Antibody Fv variants against ribosomal protein bL25

The target is large ribosomal subunit protein bL25 from Buchnera aphidicola subsp. Acyrthosiphon pisum.

Target sequence: MLTLQAETRKEKGTGFSRRLRIHNKFPAVLYGVKKTEILLILDHNTTFNLQKKIEFYKENLLLCVQDKKYKVKVQAIQRHSFKSKLLHIDFLYVE

Starting Fv, numbered sequentially along each chain: VH: QVQLVQSGAEVKKPGASVKVSCKAFGYTSTTHFNHWVRQAPGQGLEWVGWINLNQVLRNYAQKFQGRVTMTRDTSISTAYMELSRLRSDDTAVYYCARDIGKDSALAIWGQGTMVTVSS VL: DIQMTQSPSSVSASVGDRVTIACRASESISKYLNWYQQRPGKAPQLLIYAASKLQSGVPSRFSGSGSGTDFTLTINSLQPEDFATYYCQQDDVFPLTFGGGTKLEIK

Structure prediction before any mutation:
């Protein structure tokens, strides 16, 4: 099972997202039906290398947020139209 | 028992766009991925990209970024590949194909659509 | 991108022969290697997935082996209908990449 490390965030909006991307990071979110939404920050280069794996799309992932672990699947990815850059990822709770 | 049936052959001039359709008959899962693979005359197979059936996830080979768009119309069980700014080296047979398992082995193929780009 | 190298590019053989086709990946792809058969004028057909697993309906004379970077497809007791081009393909990482193909011709 592929594993991703993530940080939580409170900040939102395009200005914050742009500042994250300057520092080789990008926003993500974890949600589900009747589940707490968690706003996340991911490392770009680590995530970009993982998302090349077909497993990233076909299997469940382990999302590590500090000391907590969540079983998730990738729901949506926002990508740059021309550059090899990830802009945002939506994760869905499995459980 | 899924069958994929593609639209007919197309002849285009350089700079034009082409949209190839791929209709599925039989049961399909929304978690299956629709792939497009092309083959220039006398050449090997080249992966163009994929889209999952809910259209939220898609990925294109780098050389097609900015020129290819893959979409789906679930109401008629049809996937589309649109390739723009055509050039002569886009001349190929375009296949749609589906994986049906947890891997990306392409178990089901359409019959192919010949796209010819010539002046 | 993972480069897939097939050898030979063509082979001539007789009905009843044993034929082996090689496929090498530019980096380890574990067992994520598929084999396809393409008859002239037809779409490719899946023969083998996960390096060694036979697709439903494929004759048992076809077999696959290997892991990591080196893979083989073997046809035991070649039949007239096996006259085709064979492609390997990795599905470990995007983009999916194919070998250049091996054309199998009857002597």
């Amino acid at each position: 099972m592929l594993t991703l490390q993530a940080e939580t965030r409170k900040e939102k909006g395009t200005g914050f997202s742009r500042r994250l991307r300057i520092h080789n990071k990008f926003p993500a979110v974890l949600y589900g039906v009747k589940k707490t939404e968690i706003l996340l920050i991911l490392d770009h280069n680590t995530t970009f290398n993982l998302q090349k794996k077909i497993e990233f799309y076909k299997e469940n992932l382990l999302l590590c947020v500090q000391d907590k672990k969540y079983k998730v699947k990738v729901q949506a990815i926002q990508r740059h139209s021309f550059k090899s850059k990830l802009l945002h990822i939506d994760f869905l709770y499995v459980e | 028992q899924v069958q994929l049936v593609q639209s007919g052959a197309e002849v285009k001039k350089p700079g034009a766009s082409v949209k190839v359709s791929c209709k599925a008959f039989g049961y399909t899962s929304t978690t299956h991925f629709n792939h497009w693979v092309r083959q220039a005359p006398g050449q090997g197979l080249e992966w163009v990209g994929w889209i999952n059936l809910n259209q939220v996830l898609r990925n294109y080979a780098q050389k097609f970024q900015g020129r290819v768009t893959m979409t789906r119309d679930t109401s008629i069980s049809t996937a589309y590949m649109e390739l723009s700014r055509l050039r002569s080296d886009d001349t190929a047979v375009y296949y749609c194909a589906r994986d049906i398992g947890k891997d990306s082995a392409l178990a089901i193929w359409g019959q192919g659509t010949m796209v010819t780009v010539s002046s | 991108d993972i480069q897939m190298t097939q050898s030979p590019s063509s082979v001539s053989a007789s009905v009843g022969d044993r034929v082996t086709i090689a496929c090498r990946a530019s980096e380890s792809i574990s067992k994520y290697l598929n084999w396809y058969q393409q008859r002239p004028g037809k779409a490719p057909q899946l023969l083998i997935y996960a390096a060694s697993k036979l697709q439903s309906g494929v004759p048992s004379r076809f077999s696959g082996s290997g892991s990591g970077t080196d893979f083989t497809l073997t046809i035991n007791s070649l039949q007239p209908e096996d006259f085709a081009t064979y492609y390997c393909q990795q599905d470990d990482v995007f983009p999916l990449t194919f070998g250049g193909g091996t054309k199998l011709e009857i002597k």

All structures and outcomes here are computed predictions, so real binding may differ.

The first variant is heavy Val56Phe + Asp99Glu + Gly101Glu + Asp103Glu. In the starting baseline, heavy Val56 in CDR-H2 rests on target Ala76. In CDR-H3, Asp99 forms a salt bridge with target Lys58, Gly101 grazes that lysine, and Asp103 makes a backbone hydrogen bond to it. The variant's predicted hold on the target is weaker. The phenylalanine only skims the target and Glu101 has no steady contact, while the other two glutamates keep their bonds. Poor fit of the larger side chains is plausible, but none can be singled out.

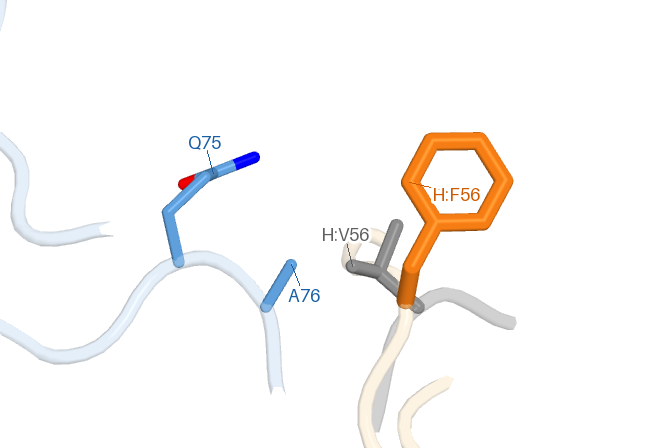
Heavy Val56Phe, with the old side chain in gray, the new one in orange, and target Gln75 and Ala76 in blue. In every panel, a dashed line is a polar contact in that particular model; some don't hold up in repeat predictions, and the text doesn't count them.

Next is heavy Leu57Pro + Asp103Tyr with light Asp92Tyr + Phe94Ile. Heavy Leu57 lies along the target strand from Gln75 to Ile77. In CDR-L3, light Asp92 pairs with target Lys53, and light Phe94 sits against target Ile54 and Tyr57. Predicted affinity is roughly maintained. Proline keeps only target Gln75 and the Lys53 salt bridge goes, but the backbone hydrogen bonds at the other three positions survive, which may explain the tolerance.

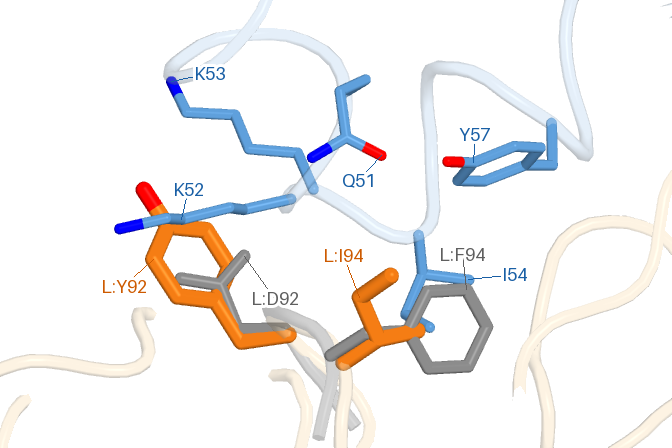
Light Phe94Ile + Asp92Tyr beside target Lys52, Lys53, Ile54 and Tyr57.

Light Asp91Ser changes a CDR-L3 residue that only brushes target Ile54. With this substitution, the Fv is expected to bind about as strongly. Serine is equally peripheral, so the charge here probably matters little.

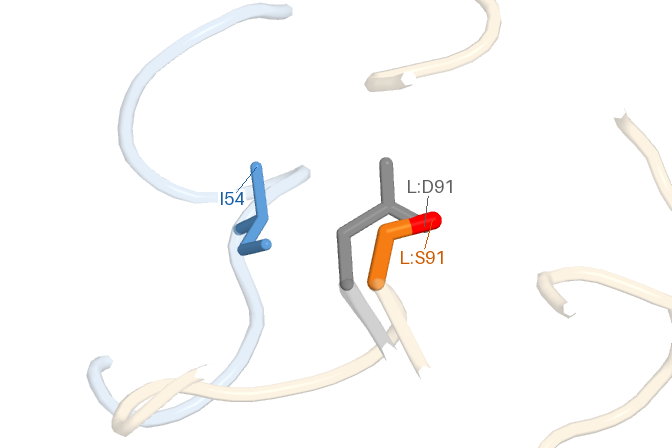
Light Asp91Ser near target Ile54.

Light Asp92Met replaces the partner of target Lys53, which also shares a backbone hydrogen bond with target Ile54. There is reason to expect binding to be neither stronger nor weaker. The salt bridge disappears and the backbone bond stays. That charge pair may gain little over leaving both groups hydrated.

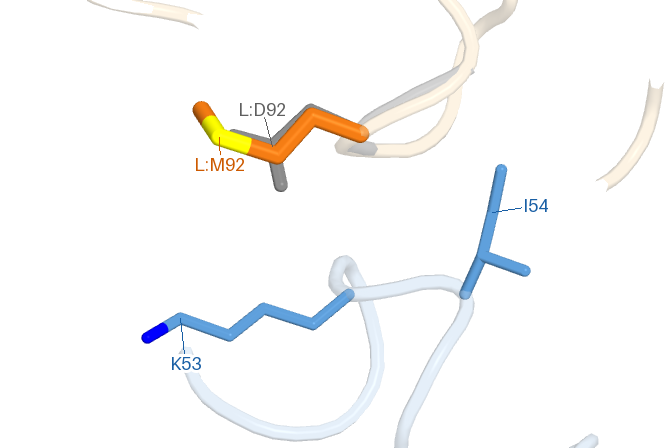
Light Asp92Met with target Lys53 and Ile54.

Heavy Lys102Asp + light Val93Tyr alters a lysine at the fringe of target Lys58 and Glu59, and a valine resting on target Lys52 and Lys53. The modelled hold is slightly weaker. Both new residues keep much the same contacts, which leaves the dip unexplained, though an acid near target Glu59 could be unfavorable.

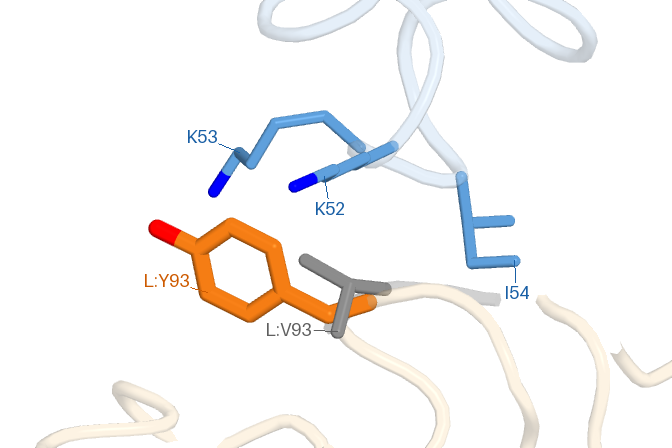
Light Val93Tyr with target Lys52, Lys53 and Ile54.

Light Phe94Ile, now alone, removes the ring that contacts target Ile54 and Tyr57. Computed affinity increases, and this becomes the baseline. Isoleucine keeps the backbone bond to target Lys52 and packs against Lys52 and Tyr57. Heavy Trp50 now reaches target Ile54, and heavy Asn59 hydrogen bonds to target Tyr57. A smaller hydrophobic side chain may let its neighbors settle closer to this helical patch.

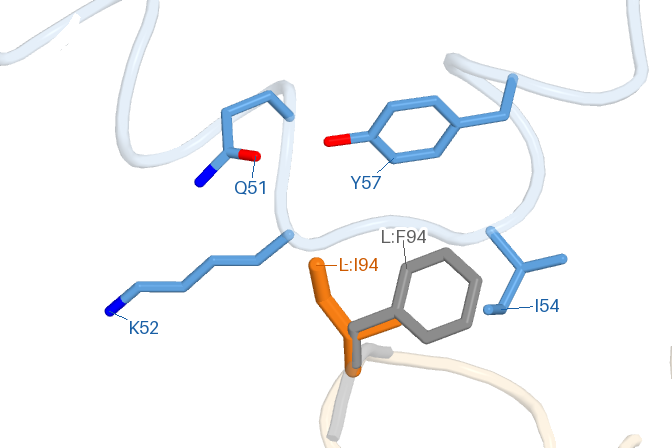
Light Phe94Ile among target Gln51, Lys52, Ile54 and Tyr57.

Light Ile94Leu moves the branch point of the side chain touching target Lys52 and Tyr57. The Fv is predicted to bind about as strongly, so isoleucine stays. Leucine trades packing against target Lys52 for Ile54, and heavy Asn59 loses its bond to target Tyr57. The two isomers seem to fill the space comparably.

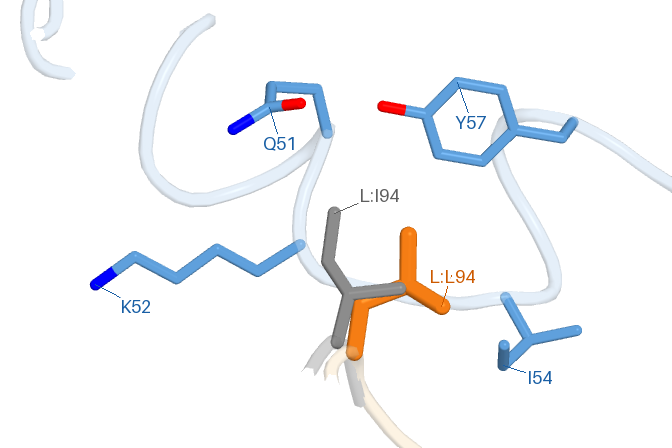
Light Ile94Leu among target Gln51, Lys52, Ile54 and Tyr57.

Heavy Trp50Phe + Leu57Val + Gly101Glu + Ser104Gln spans two loops. In CDR-H2, Trp50 covers target Ile54 and Tyr57, and Leu57 meets target Ala76 and Ile77. In CDR-H3, Gly101 now has a backbone bond to target Lys58, and Ser104 grazes target Ile54 and Lys58. Weaker binding is expected. The smaller ring loses target Ile54, and heavy positions 101 and 103 both lose their bonds to target Lys58. These losses probably outweigh new backbone bonds from heavy Val56 to the target strand.

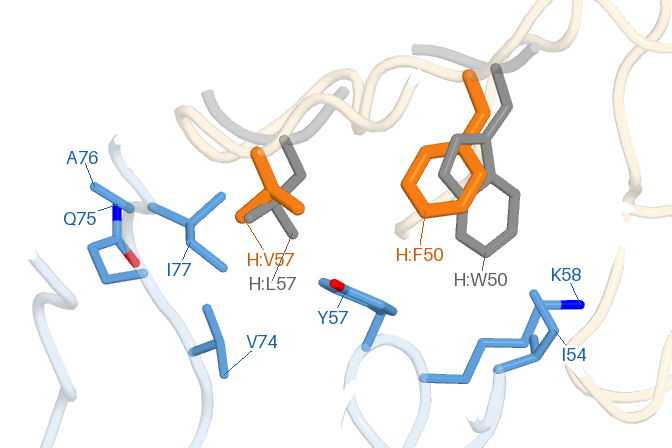
Heavy Leu57Val + Trp50Phe with target Ile54, Tyr57, Ala76 and Ile77.

Another variant joins heavy Gln55Asn + Asp103Tyr to light Val93Met + Ile94Leu. Heavy Gln55 has no steady contact, heavy Asp103 bonds to target Lys58, and the light pair covers target Lys52, Lys53 and Tyr57. The predicted hold is stronger, and all four substitutions enter the baseline. Light Leu94 touches target Lys52, Ile54 and Tyr57 together, heavy Asn55 approaches the strand, and heavy Leu57 adds target Val74 and Gln75. Heavy Tyr103 and light Met93 keep their predecessors' contacts. Broader packing is a likely reason, but leucine alone changed little, so the gain seems to need at least one of the others.

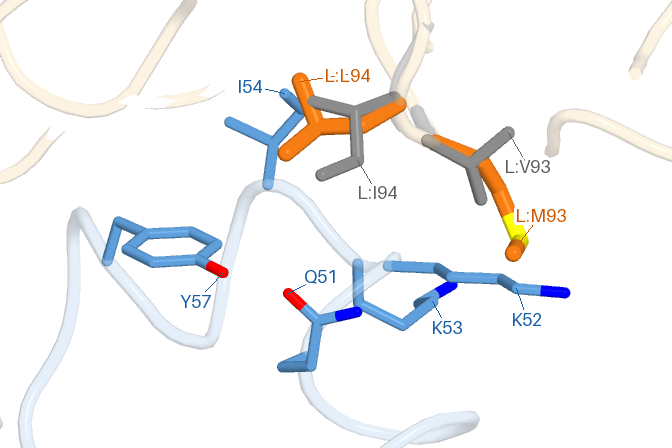
Light Ile94Leu + Val93Met with target Lys52, Lys53, Ile54 and Tyr57.

Heavy Asp99Ile puts a hydrocarbon in place of the acid paired with target Lys58. Predicted affinity decreases sharply. Isoleucine hardly reaches the lysine, and new hydrogen bonds to it from heavy Lys102 and Ser104 do not compensate. A lysine surrounded by CDR-H3 probably needs a countercharge to offset its lost hydration.

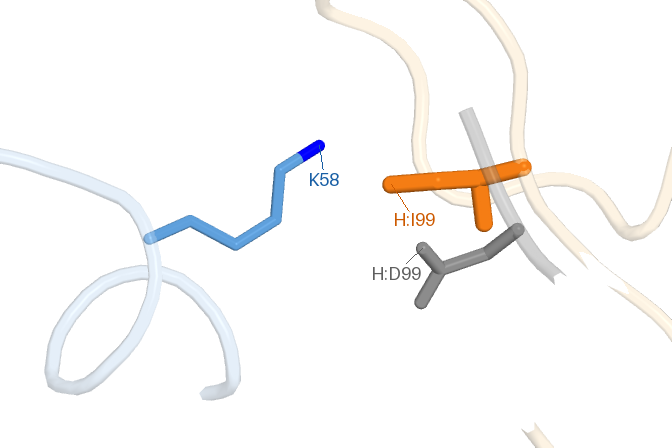
Heavy Asp99Ile beside target Lys58.

Heavy Leu57Pro comes next with light Asp92Tyr + Met93Glu + Leu94Ile. The heavy leucine spans target Val74 to Ile77, while the light trio covers target Lys52, Lys53, Ile54 and Tyr57. So modified, the Fv is expected to bind less strongly. Light Glu93 takes over the salt bridge to target Lys53, but proline loses target Gln75, light Ile94 loses target Ile54, and heavy Phe33 leaves target Tyr57. Disturbed packing may be responsible, despite some new contacts.

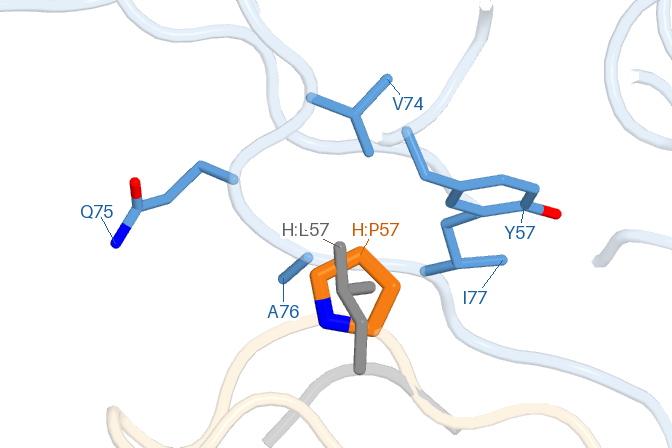
Heavy Leu57Pro with target Tyr57 and Val74 to Ile77.

Heavy Phe33Leu + Arg58Asp changes a CDR-H1 ring lying on target Tyr57 and Lys58, and a CDR-H2 arginine just within reach of target Arg79. There is reason to expect much weaker binding. Leucine keeps target Lys58 but misses Tyr57, and the aspartate remains peripheral. The lost aromatic contact is the more visible explanation, although the charge reversal could contribute.

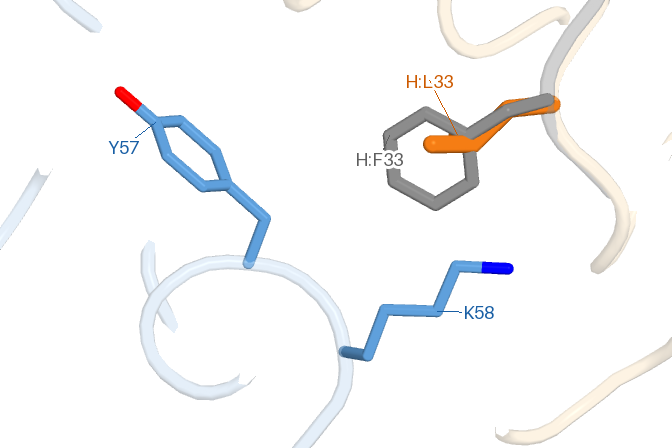
Heavy Phe33Leu with target Tyr57 and Lys58.

Light Asp92Leu again replaces the acid facing target Lys53. The computed hold is essentially unchanged, and aspartate stays. As with methionine, the salt bridge goes while the backbone bond to target Ile54 persists, suggesting that the main chain does the useful work here.

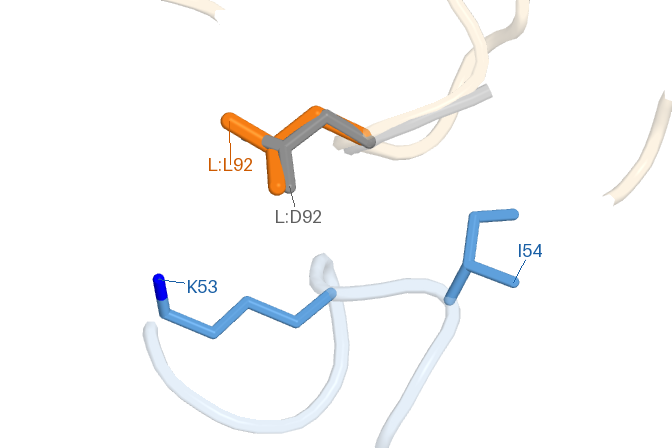
Light Asp92Leu with target Lys53 and Ile54.

Heavy Leu57Ile + light Leu96Val alters one leucine on the target strand from Val74 to Ile77 and another against target Ile54. Modelled affinity increases, and both substitutions join the baseline. Heavy Ile57 keeps the whole strand and adds target Tyr57, whereas light Val96 draws back from target Ile54. Beta-branched isoleucine may bridge strand and helix better, or valine may relieve crowding, but neither is tested alone.

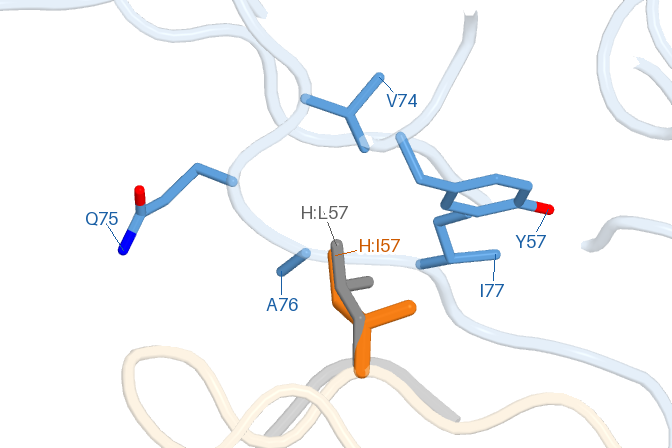
Heavy Leu57Ile with target Tyr57 and Val74 to Ile77.

Heavy Ile57Ser + Asn59Tyr replaces that bridging residue and the asparagine hydrogen bonded to target Tyr57. The Fv is predicted to bind less strongly. Serine makes no lasting contact, and the new tyrosine only skims target Gln51, Tyr57 and Arg79. Serine is probably too small and polar for the strand, and tyrosine may be too bulky to reproduce the bond.

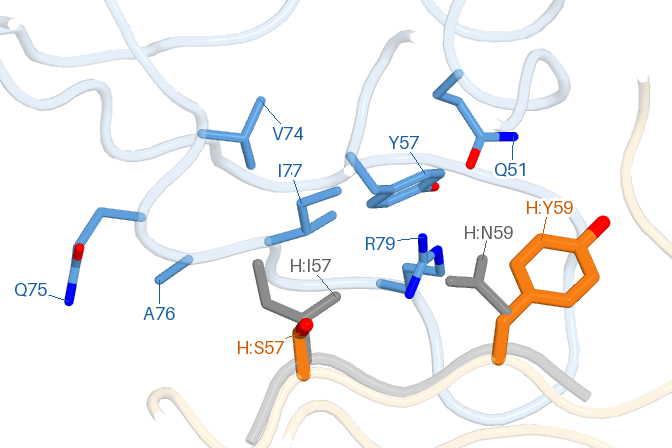
Heavy Ile57Ser + Asn59Tyr with target Gln51, Tyr57, Val74 to Ile77 and Arg79.

Then comes heavy Ile57Val + Asp99Ile + Ala107Glu with light Leu94Ile. Heavy Ile57 spans strand and helix, heavy Asp99 pairs with target Lys58, heavy Ala107 has no steady contact, and light Leu94 packs against target Ile54 and Tyr57. Binding is expected to be far weaker. The salt bridge is lost, valine gives up target Val74 and Gln75, and light Ile94 retains only target Lys52. The glutamate stays clear of the target. Given the earlier result, heavy Asp99Ile probably accounts for part of the drop.

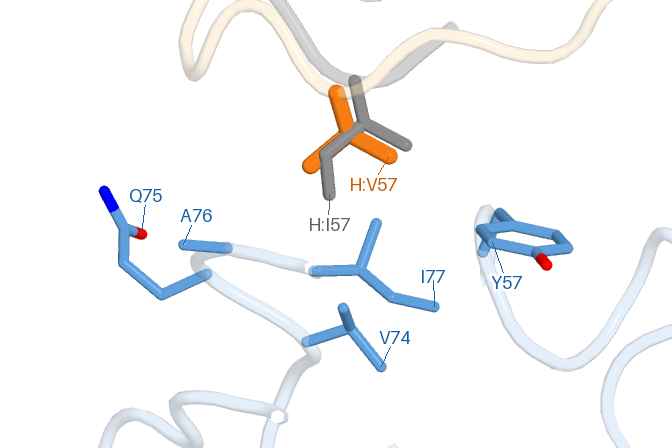
Heavy Ile57Val with target Tyr57 and Val74 to Ile77.

Heavy Asp99Ile alone replaces the partner of target Lys58 in the current baseline. The predicted hold is weaker. Again isoleucine scarcely meets the lysine, heavy Asn59 loses its bond to target Tyr57, and heavy Lys102 leaves target Glu59. The repetition suggests that this salt bridge also helps position nearby contacts.

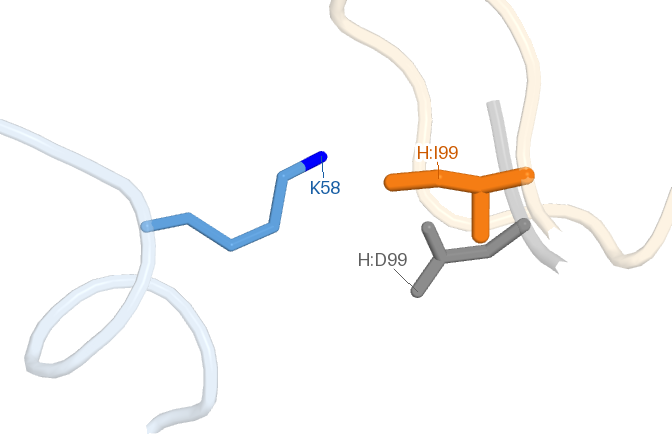
Heavy Asp99Ile near target Lys58.

Heavy Trp50Ile + light Val96Asp changes the ring over target Ile54 and Tyr57, and the valine at the edge of target Ile54. Computed affinity falls steeply. Isoleucine only grazes target Ile54, aspartate makes no steady contact, and light Asp92 loses its backbone bond to the target. Removing a broad ring while placing a charge beside a hydrophobic patch probably unseats this region.

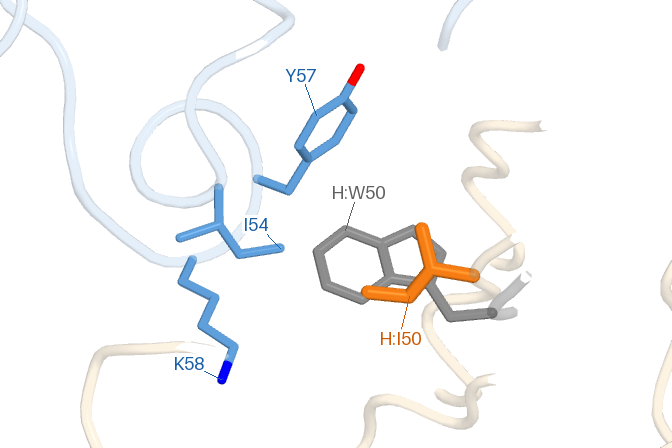
Heavy Trp50Ile with target Ile54, Tyr57 and Lys58.

The best design overall carries heavy Gln55Asn + Leu57Ile + Asp103Tyr and light Val93Met + Phe94Leu + Leu96Val. It is predicted to bind far better than the start, with a confidently modelled interface.

Final sequence: VH: QVQLVQSGAEVKKPGASVKVSCKAFGYTSTTHFNHWVRQAPGQGLEWVGWINLNNVIRNYAQKFQGRVTMTRDTSISTAYMELSRLRSDDTAVYYCARDIGKYSALAIWGQGTMVTVSS VL: DIQMTQSPSSVSASVGDRVTIACRASESISKYLNWYQQRPGKAPQLLIYAASKLQSGVPSRFSGSGSGTDFTLTINSLQPEDFATYYCQQDDMLPVTFGGGTKLEIK

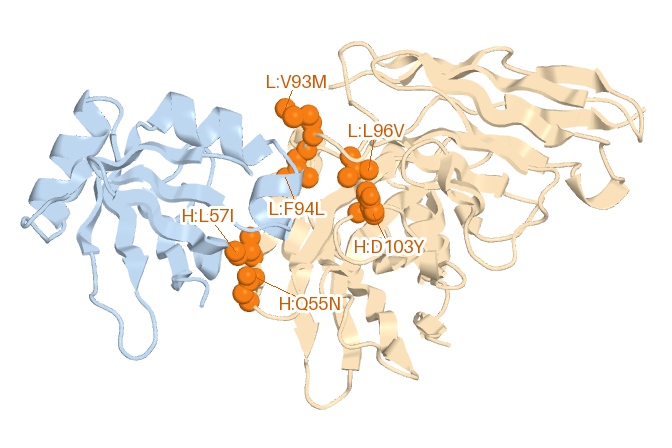
The final complex, with the target in pale blue, the binder in pale orange, and side chains that differ from the start as orange spheres.

For this target, the predictions favor hydrophobic cover over its Ile54 and Tyr57, next to a countercharge for its Lys58. That means aromatic heavy Phe33 and Trp50, leucine or isoleucine at light 94, and acidic heavy Asp99 supported by CDR-H3 backbone bonds. They also favor a branched hydrophobic residue at heavy 57 along the target strand, and heavy Asn59 to hydrogen bond with target Tyr57. Light 92 and 94 supply backbone bonds, with light Met93 lying against target Lys52 and Lys53, while the acids at light 91 and 92 appear individually dispensable.

The clearest thing to avoid is losing the charge at heavy 99. Smaller side chains at heavy 33 or 50, serine at heavy 57, tyrosine at heavy 59, glutamate at heavy 101 and aspartate at light 96 also accompany weaker predicted binding, though each appears only alongside other substitutions.